# Minibinder substitutions against bacterial small ribosomal subunit protein uS15

The target was the bacterial small ribosomal subunit protein uS15.

Target sequence: MMLNKIIKDTIIKKFAVHKNDTGSTEIQVAILTKEIEELTKHLKENKHDFSSRYGLFKKIGQRRKLLKYFKKENLEGFEKLTANLKL

Starting binder sequence: GEEEEVEELVEILLERIEKLRSGKLKIIDLEVNIDDNVLFIIIMLIDGEVFAYIFVGDEDGKKIEKFFAEEVKDKEKLKKILRKAIKAAKKNQ

Co-folded model of the target and the binder:
């Protein structure tokens, strides 16, 4: 897990739809986006880290699948989320 | 041919890179089909500099054949990484 607990909790609070909503699609996409950013920074200085390359690719795919599902379920929410994350 | 695909992608990506520099975008995340393969292109600003990461593989990402990572200082650097990635994608016959 790339993100520490404090960063994850901050993301959960920012994107939570309800107090109890720690697993919503919006939160998952936001966490993946931050994890992708951190992995990309890591790979800039550690090109030979094949495990991180694979991890980065996997997280990009996970985010893409969630966004495709979310767009289909809630287009307005999808548009707000992608604007907020600047995707 | 390859060079036409390179030039087309270069123009698309340069427009998006301008949005990245201006802060309108935080990340460029594109999939591009090249023959039977896919380029998975990620471009971000890192410490004020543009970096591109390109994975070459099949649609499901089960076979990642090549990985390219470069700082993109100008159009010529962008053309160079794209040319390498497209050539790698076309080697599967």
């Amino acid at each position: 897990m790339m993100l520490n607990k404090i960063i994850k909790d901050t993301i959960i609070k920012k994107f939570a739809v309800h107090k109890n909503d720690t697993g919503s699609t919006e939160i998952q996409v936001a966490i993946l986006t931050k994890e992708i950013e951190e992995l990309t920074k890591h790979l800039k200085e550690n090109k030979h880290d094949f495990s991180s390359r694979y991890g980065l690719f996997k997280k990009i795919g996970q985010r893409r699948k969630l966004l495709k599902y979310f767009k289909k379920e809630n287009l307005e929410g999808f548009e707000k989320l992608t604007a907020n994350l600047k995707l | 041919g390859e060079e036409e695909e390179v030039e087309e992608l270069v123009e698309i990506l340069l427009e998006r890179i301008e949005k990245l520099r201006s802060g309108k975008l935080k990340i460029i995340d594109l999939e591009v089909n090249i023959d039977d393969n896919v380029l998975f292109i990620i471009i971000m600003l890192i410490d004020g500099e543009v970096f591109a990461y390109i994975f070459v593989g099949d649609e499901d990402g089960k076979k990642i054949e090549k990985f390219f990572a470069e700082e993109v200082k100008d159009k010529e650097k962008l053309k160079k990484i794209l040319r390498k990635a497209i050539k790698a994608a076309k080697k599967n016959q």

All structures and changes in binding described here were predicted by a computational model, and none was measured.

## The loop beside target E37 and K86

The first candidate changed K to R at binder position 26 and was more likely to bind than the starting design, by the model. The starting design could not be placed on the target with confidence, so it offered no contacts for comparison. The new R26 packed against target E37 and K86, formed a salt bridge with E37 and made a backbone-to-backbone hydrogen bond with K86. Arginine's broad guanidinium group pairs well with a carboxylate and may have helped anchor the loop. This candidate became the reference, the best design so far and the basis for further substitutions.

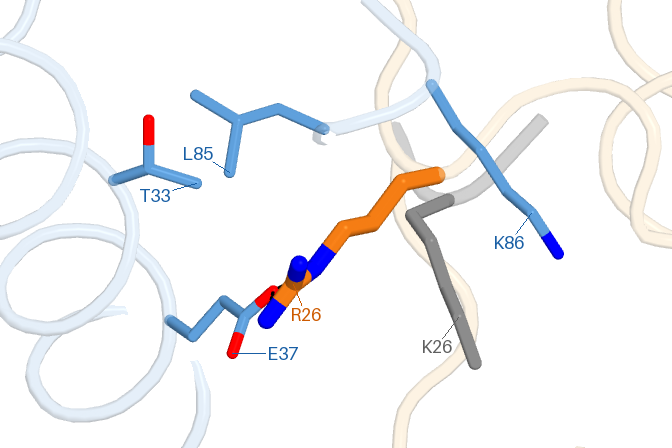
K to R at binder position 26, with the old side chain in gray, the new one in orange, and target T33, E37, L85 and K86 in blue. Here and below, any dashes link polar atoms that lie close in one sampled model; the text counts only contacts that most of the models share.

## Aromatic residues on the strands

Substituting F to R at position 51, in the binder's third strand, was predicted to be tolerated, with no clear gain or loss. Both side chains packed against target K44, suggesting that arginine's long chain and flat tip could stand in for the ring despite the like charges. The reference kept F51.

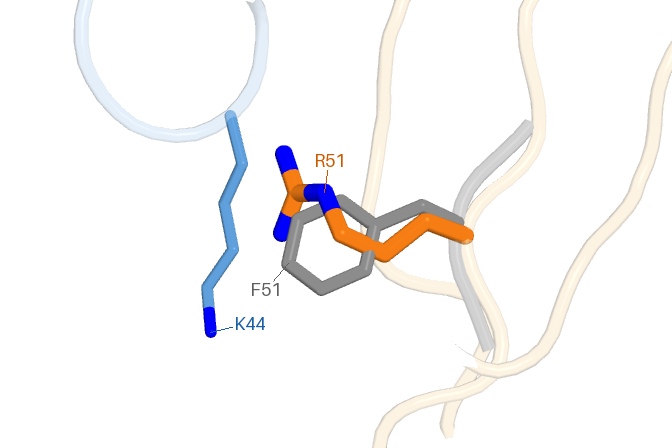
F to R at binder position 51, shown with target K44.

F to L at position 40, in the second strand, left the candidate about as likely to bind, by the model. Binder F40 had packed against target F57. Leucine kept that contact and also reached target I60, while binder I64 gained contact with target Y54. An aliphatic side chain apparently served this nonpolar patch as well as a ring did, but the substitution was not adopted.

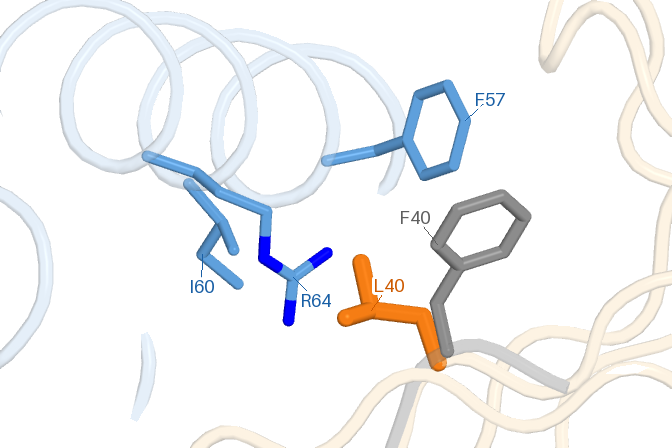
F to L at binder position 40, shown with target F57, I60 and R64.

In the fourth strand, F to L at position 67 was predicted to be severely damaging. Binder F67 had lain against target R53, and with leucine the complex no longer had a reliable predicted arrangement. An aromatic face can interact with an arginine's positive charge in a way that leucine cannot, which may explain the loss. F67 was retained.

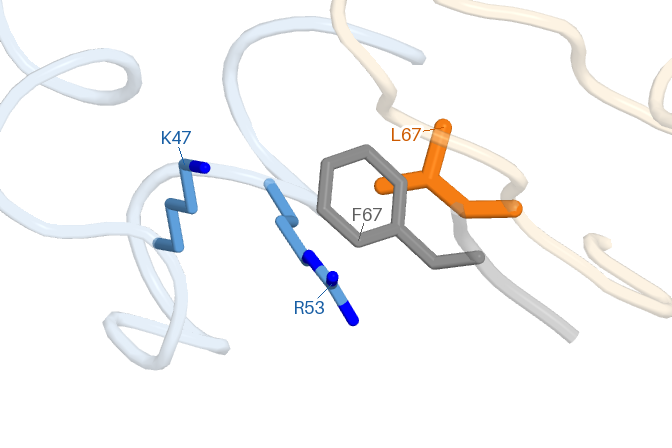
F to L at binder position 67, shown with target K47 and R53.

The candidate with F to Y at position 55, in the third strand, was far less likely to bind, by the model. Binder F55 had packed against target R53, L56 and F57, whereas the tyrosine variant could not be positioned with confidence. The added hydroxyl may have been too bulky or too polar for this largely hydrophobic site. The reference was unchanged.

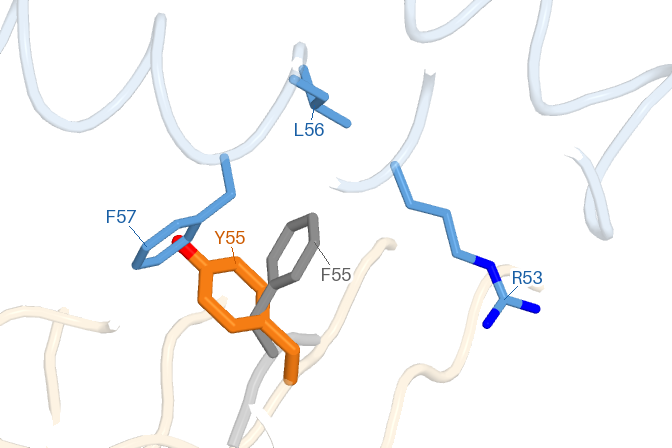
F to Y at binder position 55, with the variant laid onto the earlier design's pose beside target R53, L56 and F57.

On the same strand, Y to F at position 53 was predicted to be advantageous. Binder Y53 had packed against target T40 and L43 and hydrogen-bonded to the T40 backbone. Phenylalanine gave up that bond, kept the packing and extended it to target K44. Binder A69 also gained packing and a backbone hydrogen bond with target K47. Removing the hydroxyl may have let the strands settle more favorably against the target. The substitution joined R26 in the reference.

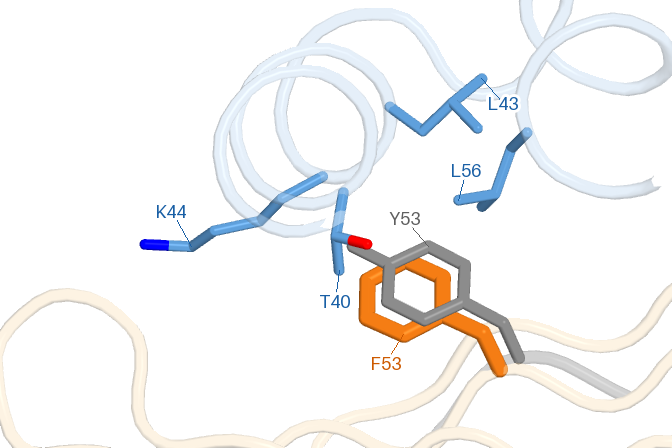
Y to F at binder position 53, shown with target T40, L43, K44 and L56.

F to L at position 67 was then tested on this updated reference, and the candidate was far less likely to bind, by the model. As before, replacing the ring that rested on target R53 left no dependable placement for the binder. The improvement at binder position 53 evidently did not compensate, and F67 stayed.

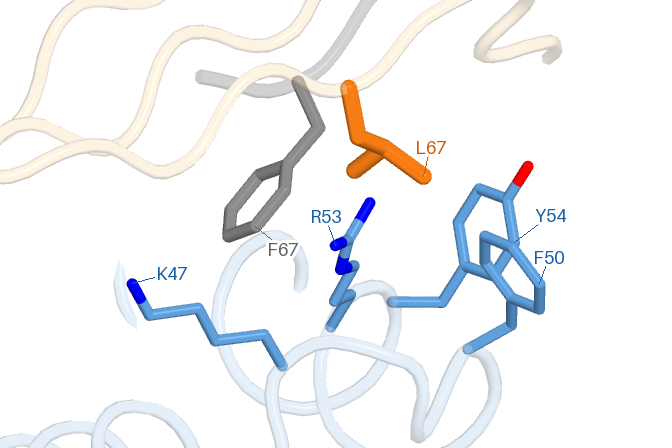
F to L at binder position 67, shown with target K47, F50, R53 and Y54.

## The loop and the first two strands

K to R at loop position 24 was predicted to be damaging. Both lysine and arginine only grazed target K86, so the contacts did not explain the decline. Unlike binder position 26, this site showed no acidic partner for the arginine. The candidate was discarded.

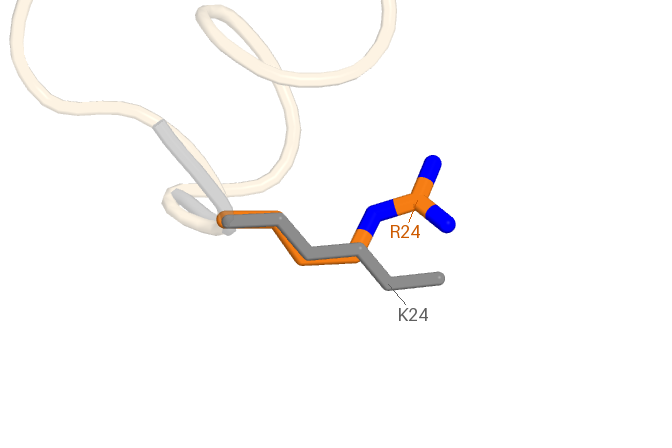
K to R at binder position 24, with no target residue close enough to be drawn.

With D to E at position 29, in the first strand, the binder was less likely to bind, by the model. Binder D29 had formed salt bridges with target R63 and R64, but glutamate kept only the link to R63. The charge was the same, so the extra methylene probably moved the carboxylate away from a spot shared by the arginines. The reference kept D29.

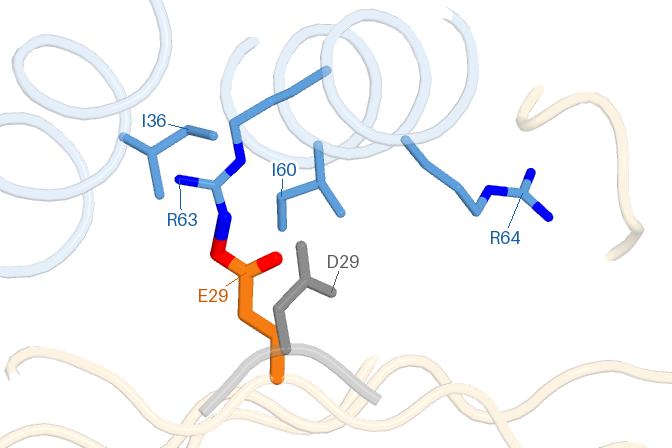
D to E at binder position 29, shown with target I36, I60, R63 and R64.

Changing I to L at position 42, in the second strand, was predicted to be advantageous. Binder I42 had packed against target I60, while leucine reached I36 and L56 as well. Elsewhere, binder I27 gained contact with target L87, and binder F53 lost contact with target K44. Leucine has the same composition as isoleucine but branches farther from the backbone, which probably fitted this hydrophobic patch better. L42 was carried forward.

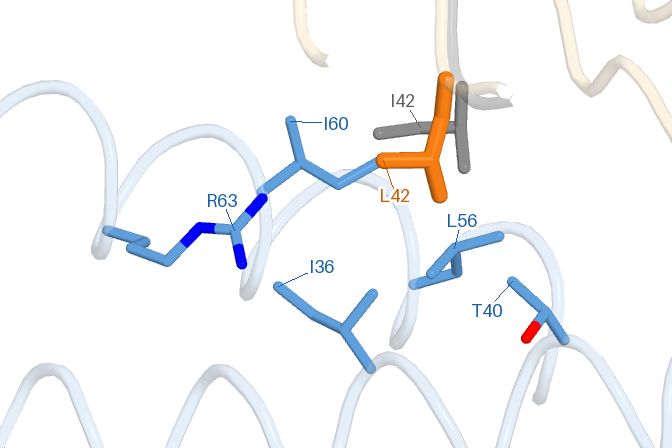
I to L at binder position 42, shown with target I36, T40, L56, I60 and R63.

L to Y at position 30, in the first strand, was predicted to be tolerated, with little change either way. Binder L30 had only brushed target R64, and tyrosine made no persistent contact with the target. The position appeared to contribute little to the interface, and the reference kept its leucine.

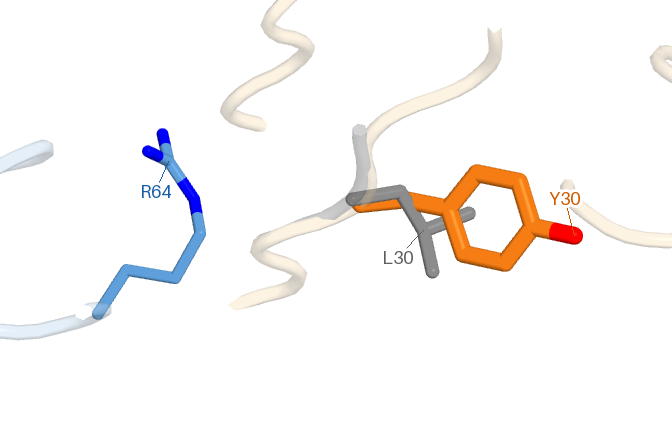
L to Y at binder position 30, shown with target R64.

## Positions facing target K44 and F57

A candidate carrying F to L at position 51 was far less likely to bind, by the model. Leucine still packed against target K44, but neighboring contacts shifted. Binder I46 lost its packing on target K44, binder F55 lost target R53, and binder F53 exchanged target L43 for L56. Since arginine had been tolerated here, a long or flat side chain may have been needed to keep the surrounding strands seated. The substitution was rejected.

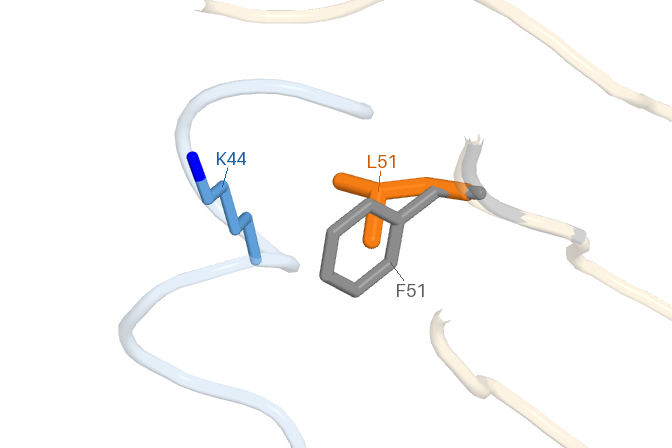
F to L at binder position 51, shown with target K44.

I to G at position 64, in a binder loop, was predicted to be damaging. Binder I64 had packed against target F57, and glycine, which has no side chain, made no lasting contact. The loss of hydrophobic packing was a plausible cause, possibly together with a more flexible loop. I64 remained in the reference.

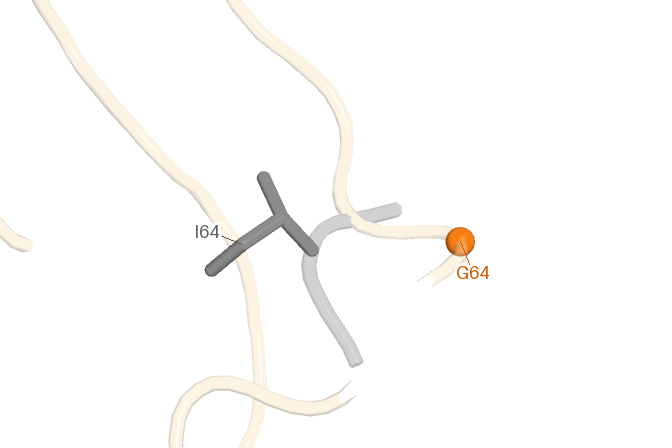
I to G at binder position 64, with the old binder laid onto the new pose and no target residue close enough to be drawn.

F to D at position 51 also gave a candidate that was less likely to bind, by the model. Aspartate kept the packing on target K44 and added a salt bridge to it, but binder D47 lost its own bridge to that lysine, so the charge pairing merely moved. Other gains did not compensate: binder L42 reached target T40, binder F53 packed on K44, and the backbone of binder I46 hydrogen-bonded to K44. Like leucine, aspartate may have been too short to replace the ring, although the contacts did not show why leucine fared worse. F51 was kept.

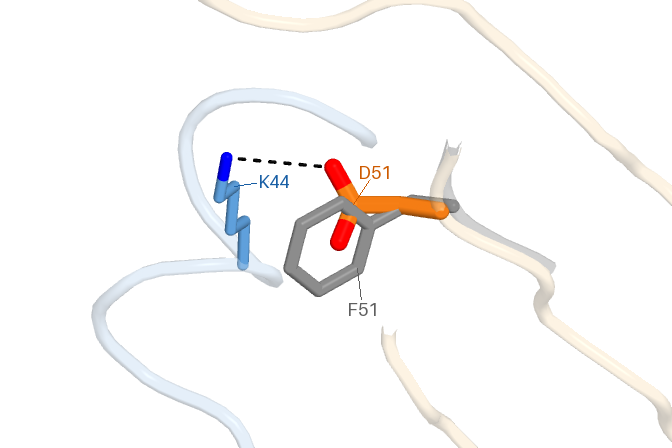
F to D at binder position 51, shown with target K44.

At position 40, F to E was predicted to be damaging. Glutamate still packed against target F57 and added a salt bridge with target R64. Binder F53 gained contact with target K44 and binder I64 with target Y54, while binder I27 lost target L87. Given the tolerance for leucine here, the likely cost was placing a charge against a nonpolar patch, which the salt bridge did not repay. The candidate was set aside.

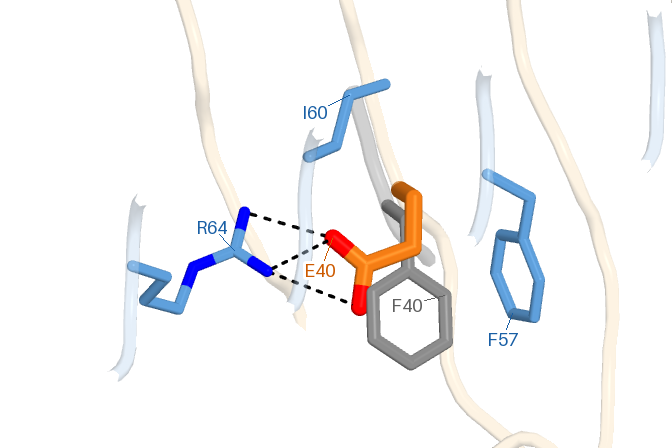
F to E at binder position 40, shown with target F57, I60 and R64.

## The loop beside target L87

The candidate with I to V at position 27 was about as likely to bind as the reference, by the model. Binder I27 had packed against target L87, whereas the smaller valine made only glancing contact with target R63, K86 and L87. Binder R26 gained a hydrogen bond to the backbone of target L85 but lost its packing on target E37, and binder F53 lost target L43. These changes may have roughly offset one another, and valine was not adopted.

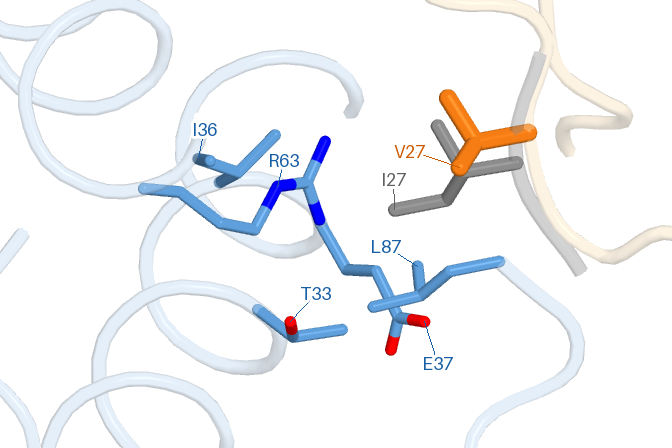
I to V at binder position 27, shown with target T33, I36, E37, R63 and L87.

I to M at position 27 was predicted to be advantageous. Methionine kept the contact with target L87 and extended to target I36 and E37. Binder R26 again gained the hydrogen bond to the backbone of target L85, but that bond had also appeared with valine without a net benefit. The longer reach of the flexible, unbranched methionine was therefore the more likely explanation. M27 entered the reference.

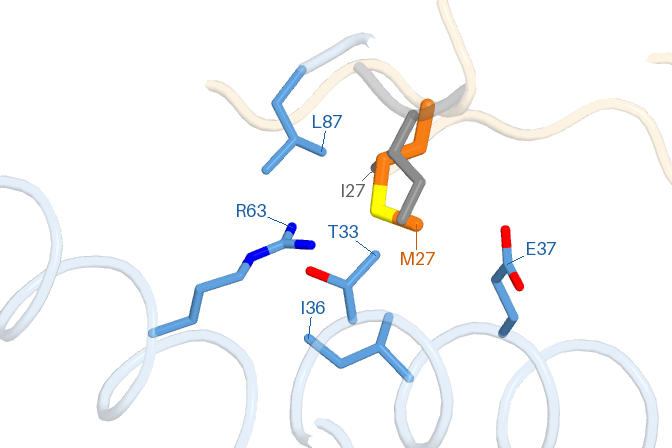
I to M at binder position 27, shown with target T33, I36, E37, R63 and L87.

## The third strand beside target T40

F to S at position 53 was predicted to be tolerated, leaving the candidate level with the reference. Binder F53 had packed against target T40 and L43, while serine made only slight contact with T40. Binder F51 now packed on target T40, and binder E71 gained packing and a salt bridge with target K44. Lost were the salt bridges from binder D29 to target R64 and from binder D47 to target K44, along with the backbone hydrogen bond from binder A69 to target K47. The interface appeared able to rearrange around a small residue, so the earlier gain at this position may have come more from relieving tyrosine's poor fit than from any need for a ring. The reference kept F53.

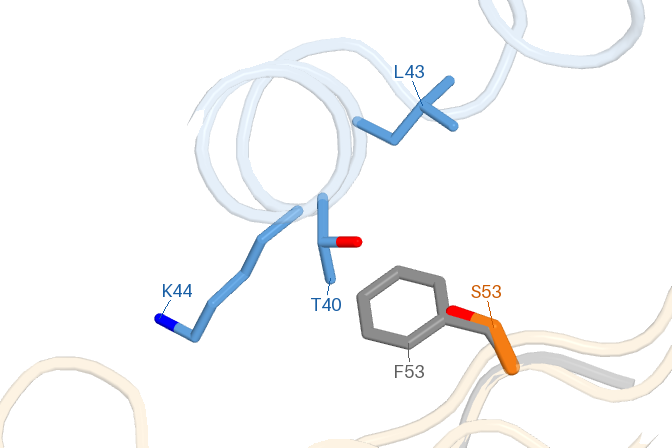
F to S at binder position 53, shown with target T40, L43 and K44.

## The resulting design

The best design combined K to R at position 26, Y to F at position 53, I to L at position 42 and I to M at position 27. It was far more likely to bind than the starting design, by the model, and its interface was predicted with confidence.

Final binder sequence: GEEEEVEELVEILLERIEKLRSGKLRMIDLEVNIDDNVLFILIMLIDGEVFAFIFVGDEDGKKIEKFFAEEVKDKEKLKKILRKAIKAAKKNQ

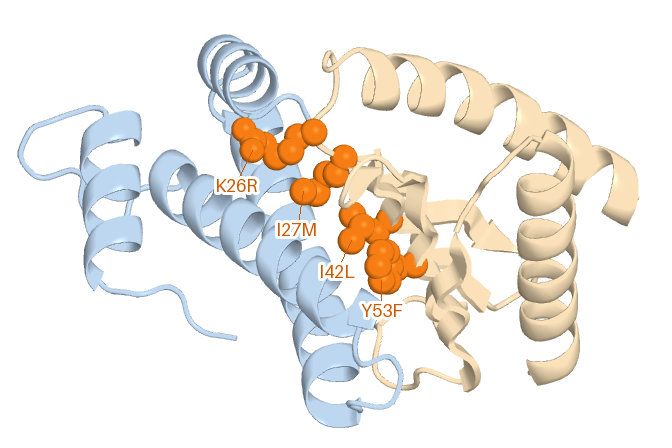
The whole final complex, with the target in pale blue, the binder in pale orange and the side chains that differ from the start as orange spheres.

## What uS15 favored in a binder

The predictions favored hydrophobic side chains on the binder's strands, laid against the target's helices. The clearest preferences were for phenylalanine at binder position 55, against target R53, L56 and F57, and at position 67, against target R53. Binder position 42 favored leucine for the patch of target I36, L56 and I60. Beside target F57, binder position 40 accepted phenylalanine or leucine, and position 64 favored isoleucine over glycine. Binder position 51 suited a long or flat side chain, phenylalanine or arginine, against target K44. Position 53 favored phenylalanine over tyrosine, although serine was also tolerated.

Around this core, the model favored arginine at binder position 26 to pair with target E37, and methionine at position 27 to reach target I36, E37 and L87. It preferred aspartate at position 29, between target R63 and R64. In the final design, binder E31 also paired with target R64, and binder D47 and E49 with target K44, but these positions were not varied.

The predictions argued against tyrosine at binder position 55, leucine at 51 or 67, glycine at 64, arginine at 24 and glutamate at 29. They also disfavored trading the rings at binder positions 40 and 51 for acidic residues, even though each trade created a salt bridge. Side-chain shape and reach appeared to matter more than an added charge pair.